The target is the probable chemoreceptor glutamine deamidase CheD 3 from Geobacter sulfurreducens.

Target sequence: MSRIVSVGISEFKIASAPTILMTYGLGSCVGIALHDPVALTGGLAHTLLPAPVRGMDSMVKSAKFTCWAVDLMVEELIKCGCVAERLVAKLAGGATMFEPQHRTTHSGIGERNVTAAKEALERRGIPLVASDTGDDYGRSLEFNTVTGVITVRALQRPIKRM

Starting nanobody, numbered sequentially: EVQLVESGGGVVQPGGSLRLSCAASGFTFSRTPMYWYRQAAGIERELIASIYIDGGTRYVDSVKGRFTISRDNSENTMYLQMNSLRAEDTGLYYCAKQSRGFVIGGGSSPDGRFVWGQGTLVTVSS

A model of the two together, with the target as the first chain:
């Protein structure tokens, strides 16, 4: 029987097969899934903000910040017997969650979260093999540690499996 | 109930060889990555060798070329062949597997990520 475990805002969890990790409420936040398909183990982070403000980056690191979330998960995944070079990433979220008539041309927190996630993955050499980001709607994300598949759901939209 | 039972430890002189075994039961061995850890006195357990379901192996640098991990899926047994043993290889050797369905974060126990055997002692001394 597969166990379903939720990941809250600003946190991450690491799990092995057959656990399913889920997170809800991906508006401008991003969900980052990392998977080792050989160890059948992965992690899911639900971040909040792209990066800490100046001065906060000397504090205890947490998954609240997208720029740190990948590093934190990789460290724990290695402790679980995963191999960093096998990790693959999938990403969802990063929407713009306000009415279009108030939208400026500056990138919002959603776009900045997506950029921060991509940059963090690139620094670690982790390929981003699937993404469902941007747009203007909220998402939920389910990550199956057996298969590595993420399932992205949004109100009144088709389910996306990747 | 998952059980992992190590055997084959003992006392050897530097340069000697030992073969450790880990008999496994209570899970689908052939579909499970398996690990050897060692623990010297006063030091945290160190991952030294891994064997994965695709046949891939990994070793910590200090044992590369000297130790060989292998598995026999028909016997539900993992092995560690240790050659050219050195004094610093002295310690308790544990086999391990990831706990099925473990979760870390949000209140999970850190020790819950692996199921461990009892350990087998290897002493390398002249």
């Amino acid at each position: 029987m597969s166990r379903i475990v939720s990941v809250g805002i600003s946190e991450f969890k690491i799990a092995s097969a057959p656990t399913i990790l889920m997170t809800y409420g991906l508006g401008s936040c991003v969900g980052i899934a990392l998977h080792d398909p050989v160890a059948l183990t992965g992690g899911l982070a639900h971040t909040l903000l792209p990066a800490p403000v100046r001065g906060m980056d000397s504090m205890v690191k947490s998954a609240k910040f997208t720029c740190w979330a990948v590093d934190l998960m990789v460290e724990e995944l290695i402790k679980c017997g995963c191999v960093a070079e096998r990790l693959v990433a999938k990403l969802a979220g990063g929407a713009t969650m306000f009415e279009p008539q108030h939208r400026t041309t500056h990138s919002g927190i959603g776009e900045r979260n997506v950029t921060a996630a991509k940059e963090a993955l690139e620094r670690r050499g982790i390929p981003l093999v699937a993404s469902d980001t941007g747009d203007d709607y909220g998402r939920s994300l389910e990550f199956n540690t057996v298969t590595g598949v993420i399932t992205v759901r949004a109100l009144q939209r088709p389910i996306k499996r990747m | 109930e998952v059980q992992l039972v190590e055997s084959g430890g003992g006392v050897v002189q530097p340069g000697g060889s030992l073969r450790l075994s880990c008999a496994a039961s209570g899970f689908t061995f052939s579909r499970t990555p398996m690990y050897w850890y060692r623990q010297a006195a006063g030091i945290e357990r160190e991952l030294i060798a891994s064997i994965y379901i695709d046949g891939g192996t990994r070793y910590v640098d200090s044992v590369k070329g000297r130790f060989t991990i292998s598995r026999d899926n028909s016997e539900n047994t993992m092995y560690l062949q240790m050659n050219s043993l050195r004094a610093e290889d002295t310690g308790l050797y544990y086999c391990a597997k990831q706990s099925r369905g473990f979760v870390i974060g949000g209140g999970s126990s850190p020790d819950g990520r692996f199921v461990w055997g009892q350990g087998t002692l290897v002493t390398v001394s002249s």

All structures and binding outcomes here are computational estimates, and none has been measured.

## Design 1

The mutations are P33->N/I104->V. In CDR1, P33 rests against target A39, while I104 in CDR3 pairs its backbone with target I14. Predicted binding is improved, and this design becomes the reference. N33 hydrogen-bonds to the target V38 backbone, and V104 adds packing against I14 while keeping the pairing. Either mutation could be responsible.

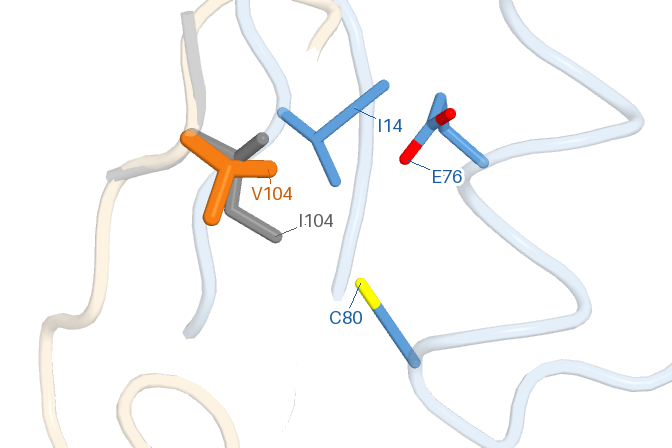
I104->V near target I14, with the old side chain gray, the new one orange and target residues blue. These views use one predicted model apiece and draw its polar contacts as dashes; the text follows the consensus of the predictions, so the two can differ.

## Design 2

Y35->H/S99->H/G101->H replaces a CDR1 tyrosine lying against target G81 and two CDR3 residues whose backbones bond to target S16, with G101 also reaching A17 and T19. The design greatly underperforms the reference in silico. H99 keeps its bond, but H35 makes little contact and H101 shifts to target R3 and P18. These losses may add up.

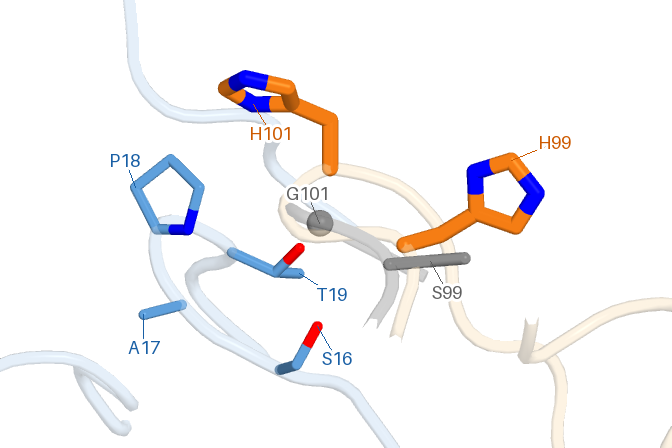
G101->H and S99->H beside target S16, A17, P18 and T19.

## Design 3

In CDR3, G101->T/F102->H/R113->D alters the glycine bonded to the target's S16–T19 stretch, a ring covering target I14–S16 and C80, and an arginine against target K79 and C80. Predicted binding is sharply reduced. T101 turns to target R3, H102 loses S16, and D113 leaves the K79–C80 helix. A smaller, polar ring may suit this largely nonpolar patch poorly.

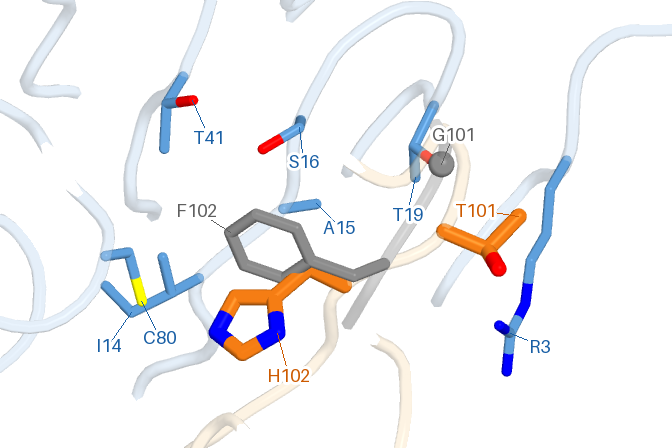
F102->H and G101->T among target R3, I14, S16 and C80.

## Design 4

Y35->E/S99->H/F102->W changes the residues meeting target G81, S16 and the I14–C80 contact patch, respectively. The combination is predicted to weaken binding greatly. The nanobody cannot be placed reliably, so contacts offer no explanation.

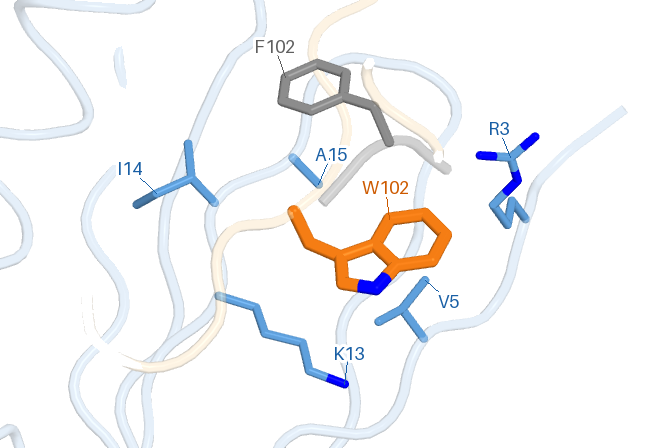
F102->W near target V5, K13 and I14, with the old binder superimposed on the new pose.

## Design 5

Next comes Y35->Q/Y52->E/R100->L. Y35 touches target G81, R100 in CDR3 touches target P18, and Y52 in CDR2 lies across target V38, V83 and R86. The design underperforms in silico by a wide margin. E52 forms a salt bridge with R86, while Q35 and L100 are largely disengaged. One charge pair probably cannot replace so much packing.

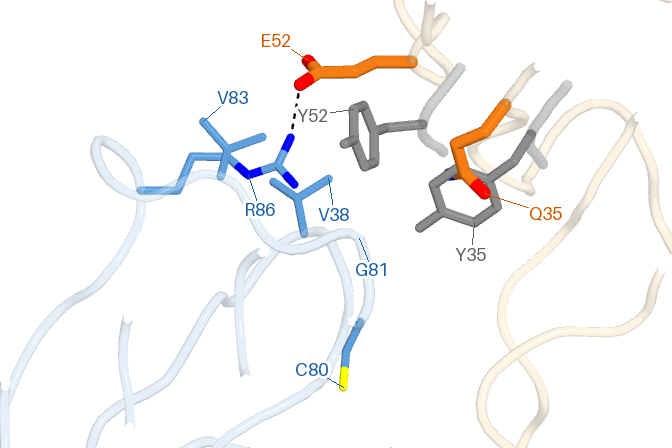
Y52->E and Y35->Q near target V38, G81, V83 and R86.

## Design 6

R58->Y replaces a CDR2 arginine that touches target V83 and forms a salt bridge with target E85. The mutation is predicted to diminish binding, leaving design 1 as the reference. Y58 still meets V83, but its neutral ring cannot supply the salt bridge, a likely cost.

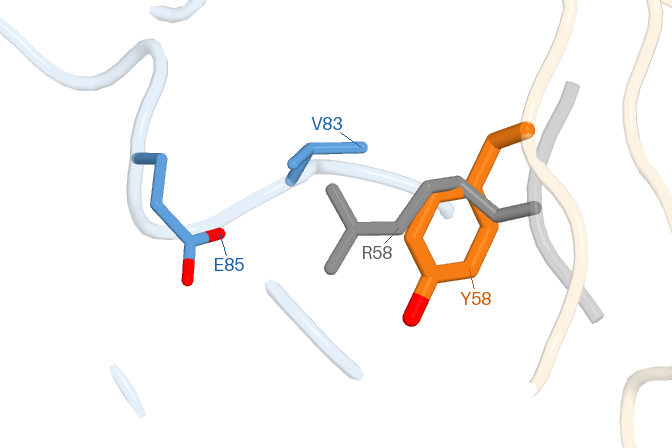
R58->Y beside target V83 and E85.

## Design 7

G56->S/R58->Y/G106->Y combines that arginine replacement with changes to two glycines. G56 in CDR2 has no stable contact, and G106 in CDR3 only grazes target F12 and E76. Predicted binding is slightly improved, and all three mutations enter the reference. S56 brushes target V38 and R86, Y58 meets target V83, and Y106 spreads over target F12, L72 and E76. Since R58->Y alone is unfavorable, this new aromatic packing plausibly compensates, although S56 may contribute.

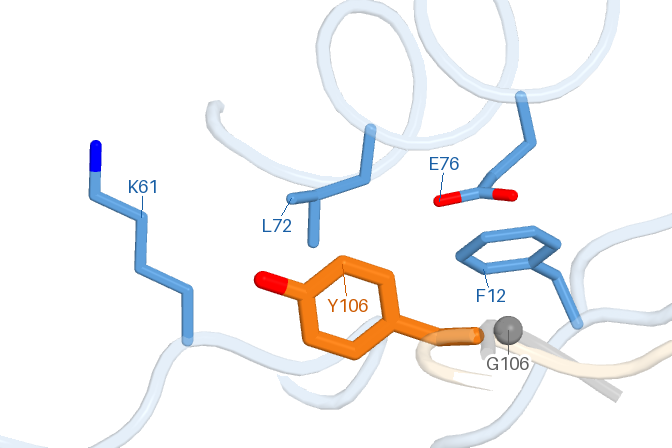
G106->Y with target F12, K61, L72 and E76.

## Design 8

Q98->L/F102->W/Y106->G acts within CDR3. Q98 hydrogen-bonds to target T41 and the A39 backbone, F102 covers target I14–S16 and C80, and Y106 covers target F12, L72 and E76. A large loss of binding is predicted. W102 adds contact with T41, but L98 merely rests on C80 and G106 gives up the ring's packing. Those lost bonds and lost surface probably outweigh anything the tryptophan adds.

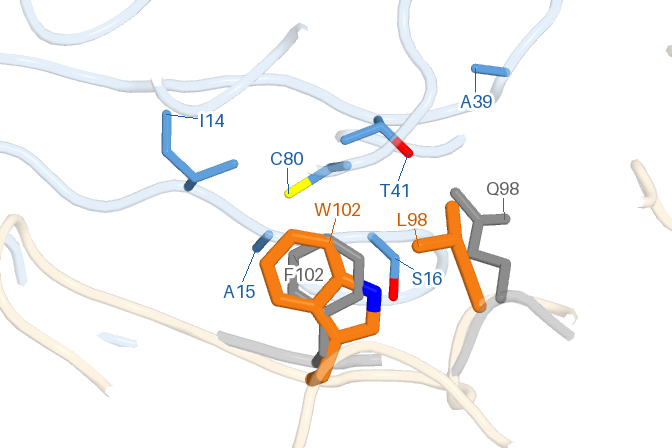
F102->W and Q98->L among target I14, S16, A39, T41 and C80.

## Design 9

The mutations are Y52->F/Q98->K/P110->I. Y52 now touches target V38, A39 and R86 and bonds to the G81 backbone. Q98 bonds to target A39 and T41, while P110 in CDR3 has no lasting partner. The set is predicted to strengthen binding and becomes the reference.

F52 loses the hydrogen bond but adds target V83. K98 lies along target S16 and bonds to T41 and the C80 backbone, and I110 reaches target K79. Broader packing may explain the gain, though no mutation is isolated.

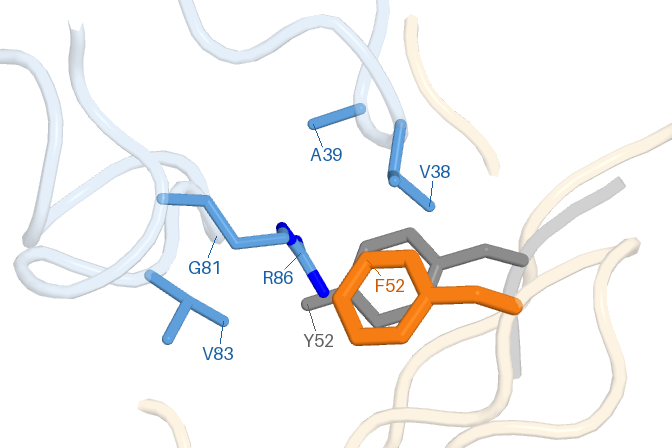
Y52->F with target V38, A39, G81, V83 and R86.

## Design 10

K98->Y replaces the lysine contacting target S16, T41 and C80. It slightly outperforms the reference in silico and is carried forward. Y98 retains the bond to the C80 backbone and packs against all three residues. The rigid ring probably fills this space a little better while still offering a hydrogen-bond donor.

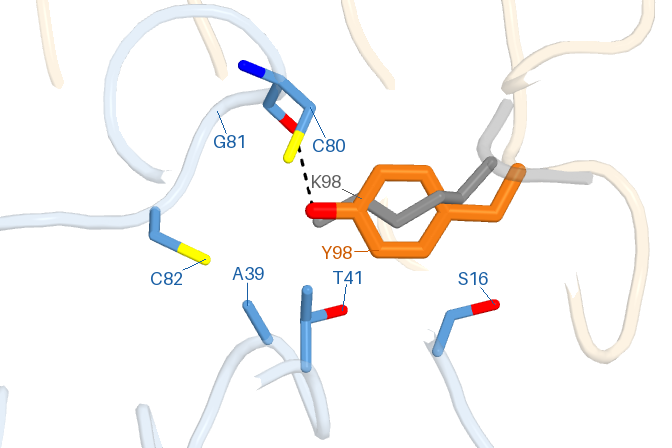
K98->Y among target S16, T41 and C80.

## Design 11

Y98->Q/V104->P/R113->G removes that ring, the valine paired with the target I14 backbone, and an arginine salt-bridged to target E76. Predicted binding is greatly reduced. No dependable pose emerges, so any explanation is tentative. Proline lacks an amide hydrogen and could disrupt backbone pairing, while glycine cannot form the salt bridge.

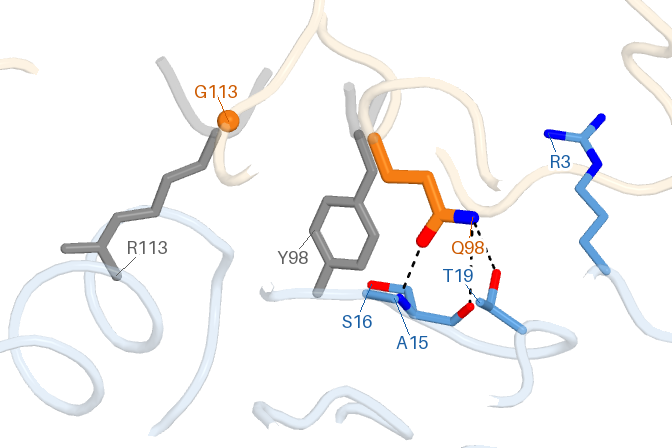
Y98->Q and R113->G with target R3, A15, S16 and T19, the old binder overlaid on the new pose.

## Design 12

G101->H/F102->W enlarges the glycine bonded to target S16, A17 and T19 and the ring on target I14–S16 and C80. Predicted binding is essentially unchanged, and the reference stands. H101 trades its backbone bonds for packing and a hydrogen bond with target R3, while W102 gains target T41 and another bond to S16. Gains appear to balance losses, so the earlier poor results do not rule out either mutation.

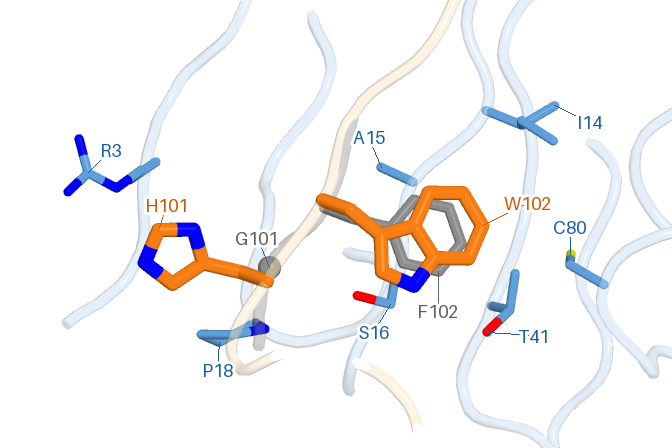
F102->W and G101->H near target R3, I14, S16 and T41.

## Design 13

Y98->Q/Y106->A/G112->D removes the rings facing target S16, T41 and C80 and target F12, L72 and E76, and changes a CDR3 glycine without stable contacts. The design underperforms in silico. Q98 bonds to target A39 and T41, A106 retains only F12, and D112 finds no partner. Reduced aromatic packing is the likely cause.

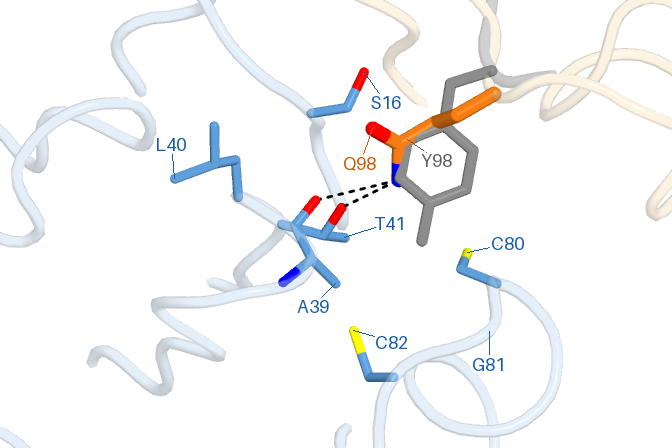
Y98->Q among target S16, A39, T41 and C80.

## Design 14

Y98->P changes only the tyrosine against target S16, T41 and C80. It is predicted to weaken binding. P98 makes no persistent contact, which suggests that the tyrosine's reach and hydrogen bond are useful.

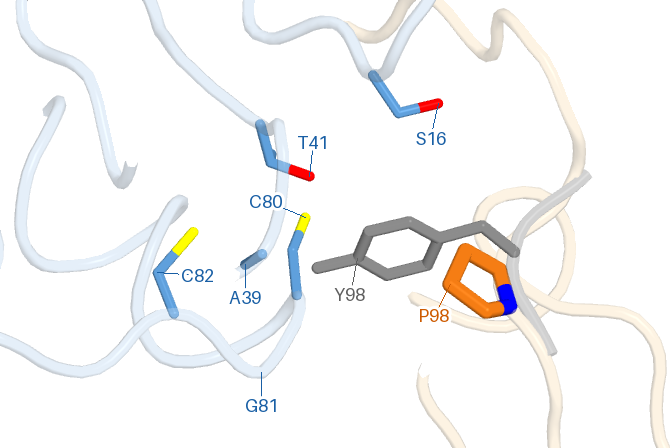
Y98->P near target S16, T41 and C80.

## Design 15

F52->W enlarges the CDR2 ring on target V38, V83 and R86. Predicted binding is steeply reduced. W52 keeps the same partners, but binder Y58 loses V83, and binder Y98 loses its packing against target S16 and T41. The bulkier ring may shift the nanobody enough to loosen these other contacts.

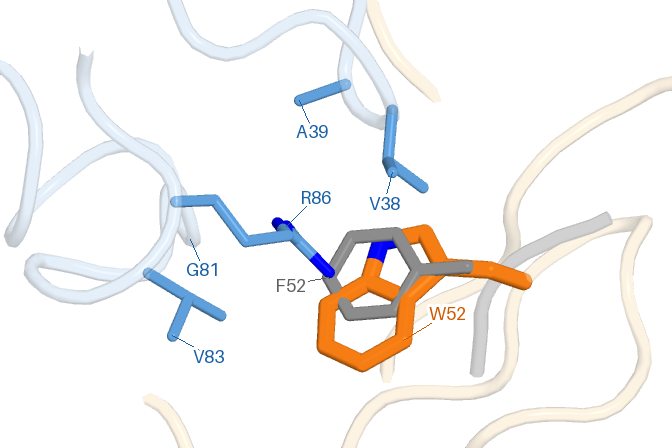
F52->W beside target V38, V83 and R86.

## Design 16

In G101->N/S108->V, the glycine bonds to target S16, A17 and T19, whereas the CDR3 serine only skims target E76. The pair is predicted to diminish binding greatly. The modelled pose is too uncertain to show why, or which mutation matters.

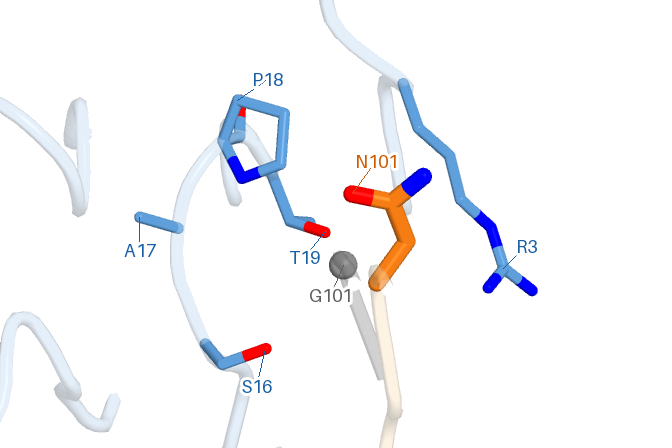
G101->N with target R3, S16, A17, P18 and T19.

## Design 17

Y98->N puts a short amide in place of the ring contacting target S16, T41 and C80. The design underperforms the reference in silico. N98 preserves the bond to the C80 backbone but loses the packing, suggesting that this bond alone does not account for the tyrosine's value.

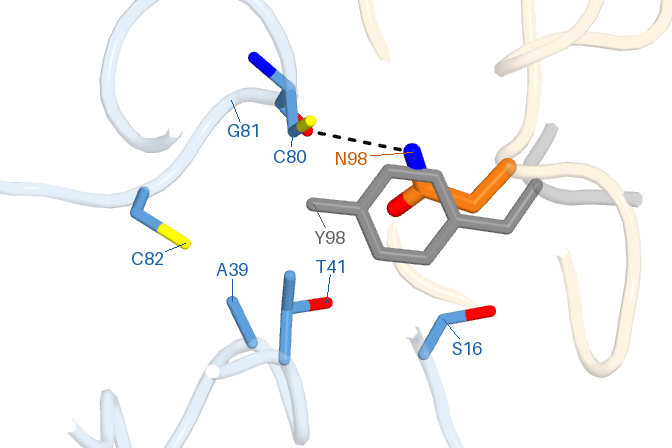
Y98->N among target S16, T41 and C80.

## The final design

Design 10 is the best overall and far outperforms the starting nanobody in silico. It carries P33->N/Y52->F/G56->S/R58->Y/Q98->Y/I104->V/G106->Y/P110->I.

Final sequence: EVQLVESGGGVVQPGGSLRLSCAASGFTFSRTNMYWYRQAAGIERELIASIFIDGSTYYVDSVKGRFTISRDNSENTMYLQMNSLRAEDTGLYYCAKYSRGFVVGYGSSIDGRFVWGQGTLVTVSS

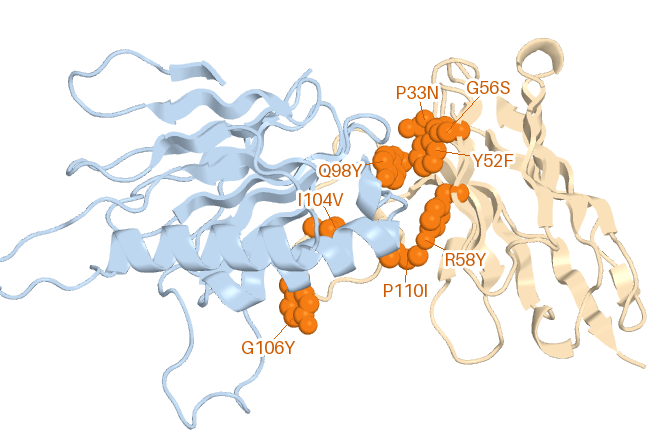
The final complex, with the target pale blue, the binder pale orange and side chains that differ from the start as orange spheres.

## What the target wants

The predictions favor an interface carried mainly by CDR3, whose residues 99–104 make backbone hydrogen bonds along target I14–T19. Aromatic side chains surround this pairing. Tyrosine at binder position 98 combines packing with a bond to target C80, phenylalanine at 102 covers target I14 and C80, and tyrosine at 106 reaches target F12 and L72. Tryptophan at 102 is tolerated alongside histidine at 101. Binder I110 and R113 offer nonpolar surface and positive charge to target K79 and E76, respectively, though neither is tested alone.

Outside CDR3, the favored designs place N33 against the target V38 backbone and a phenylalanine-sized ring at 52 against target V38, V83 and R86. The predictions argue against tryptophan at 52, asparagine or proline at 98, removing the salt bridge at 58 without compensation, and giving up several established CDR3 contacts at once.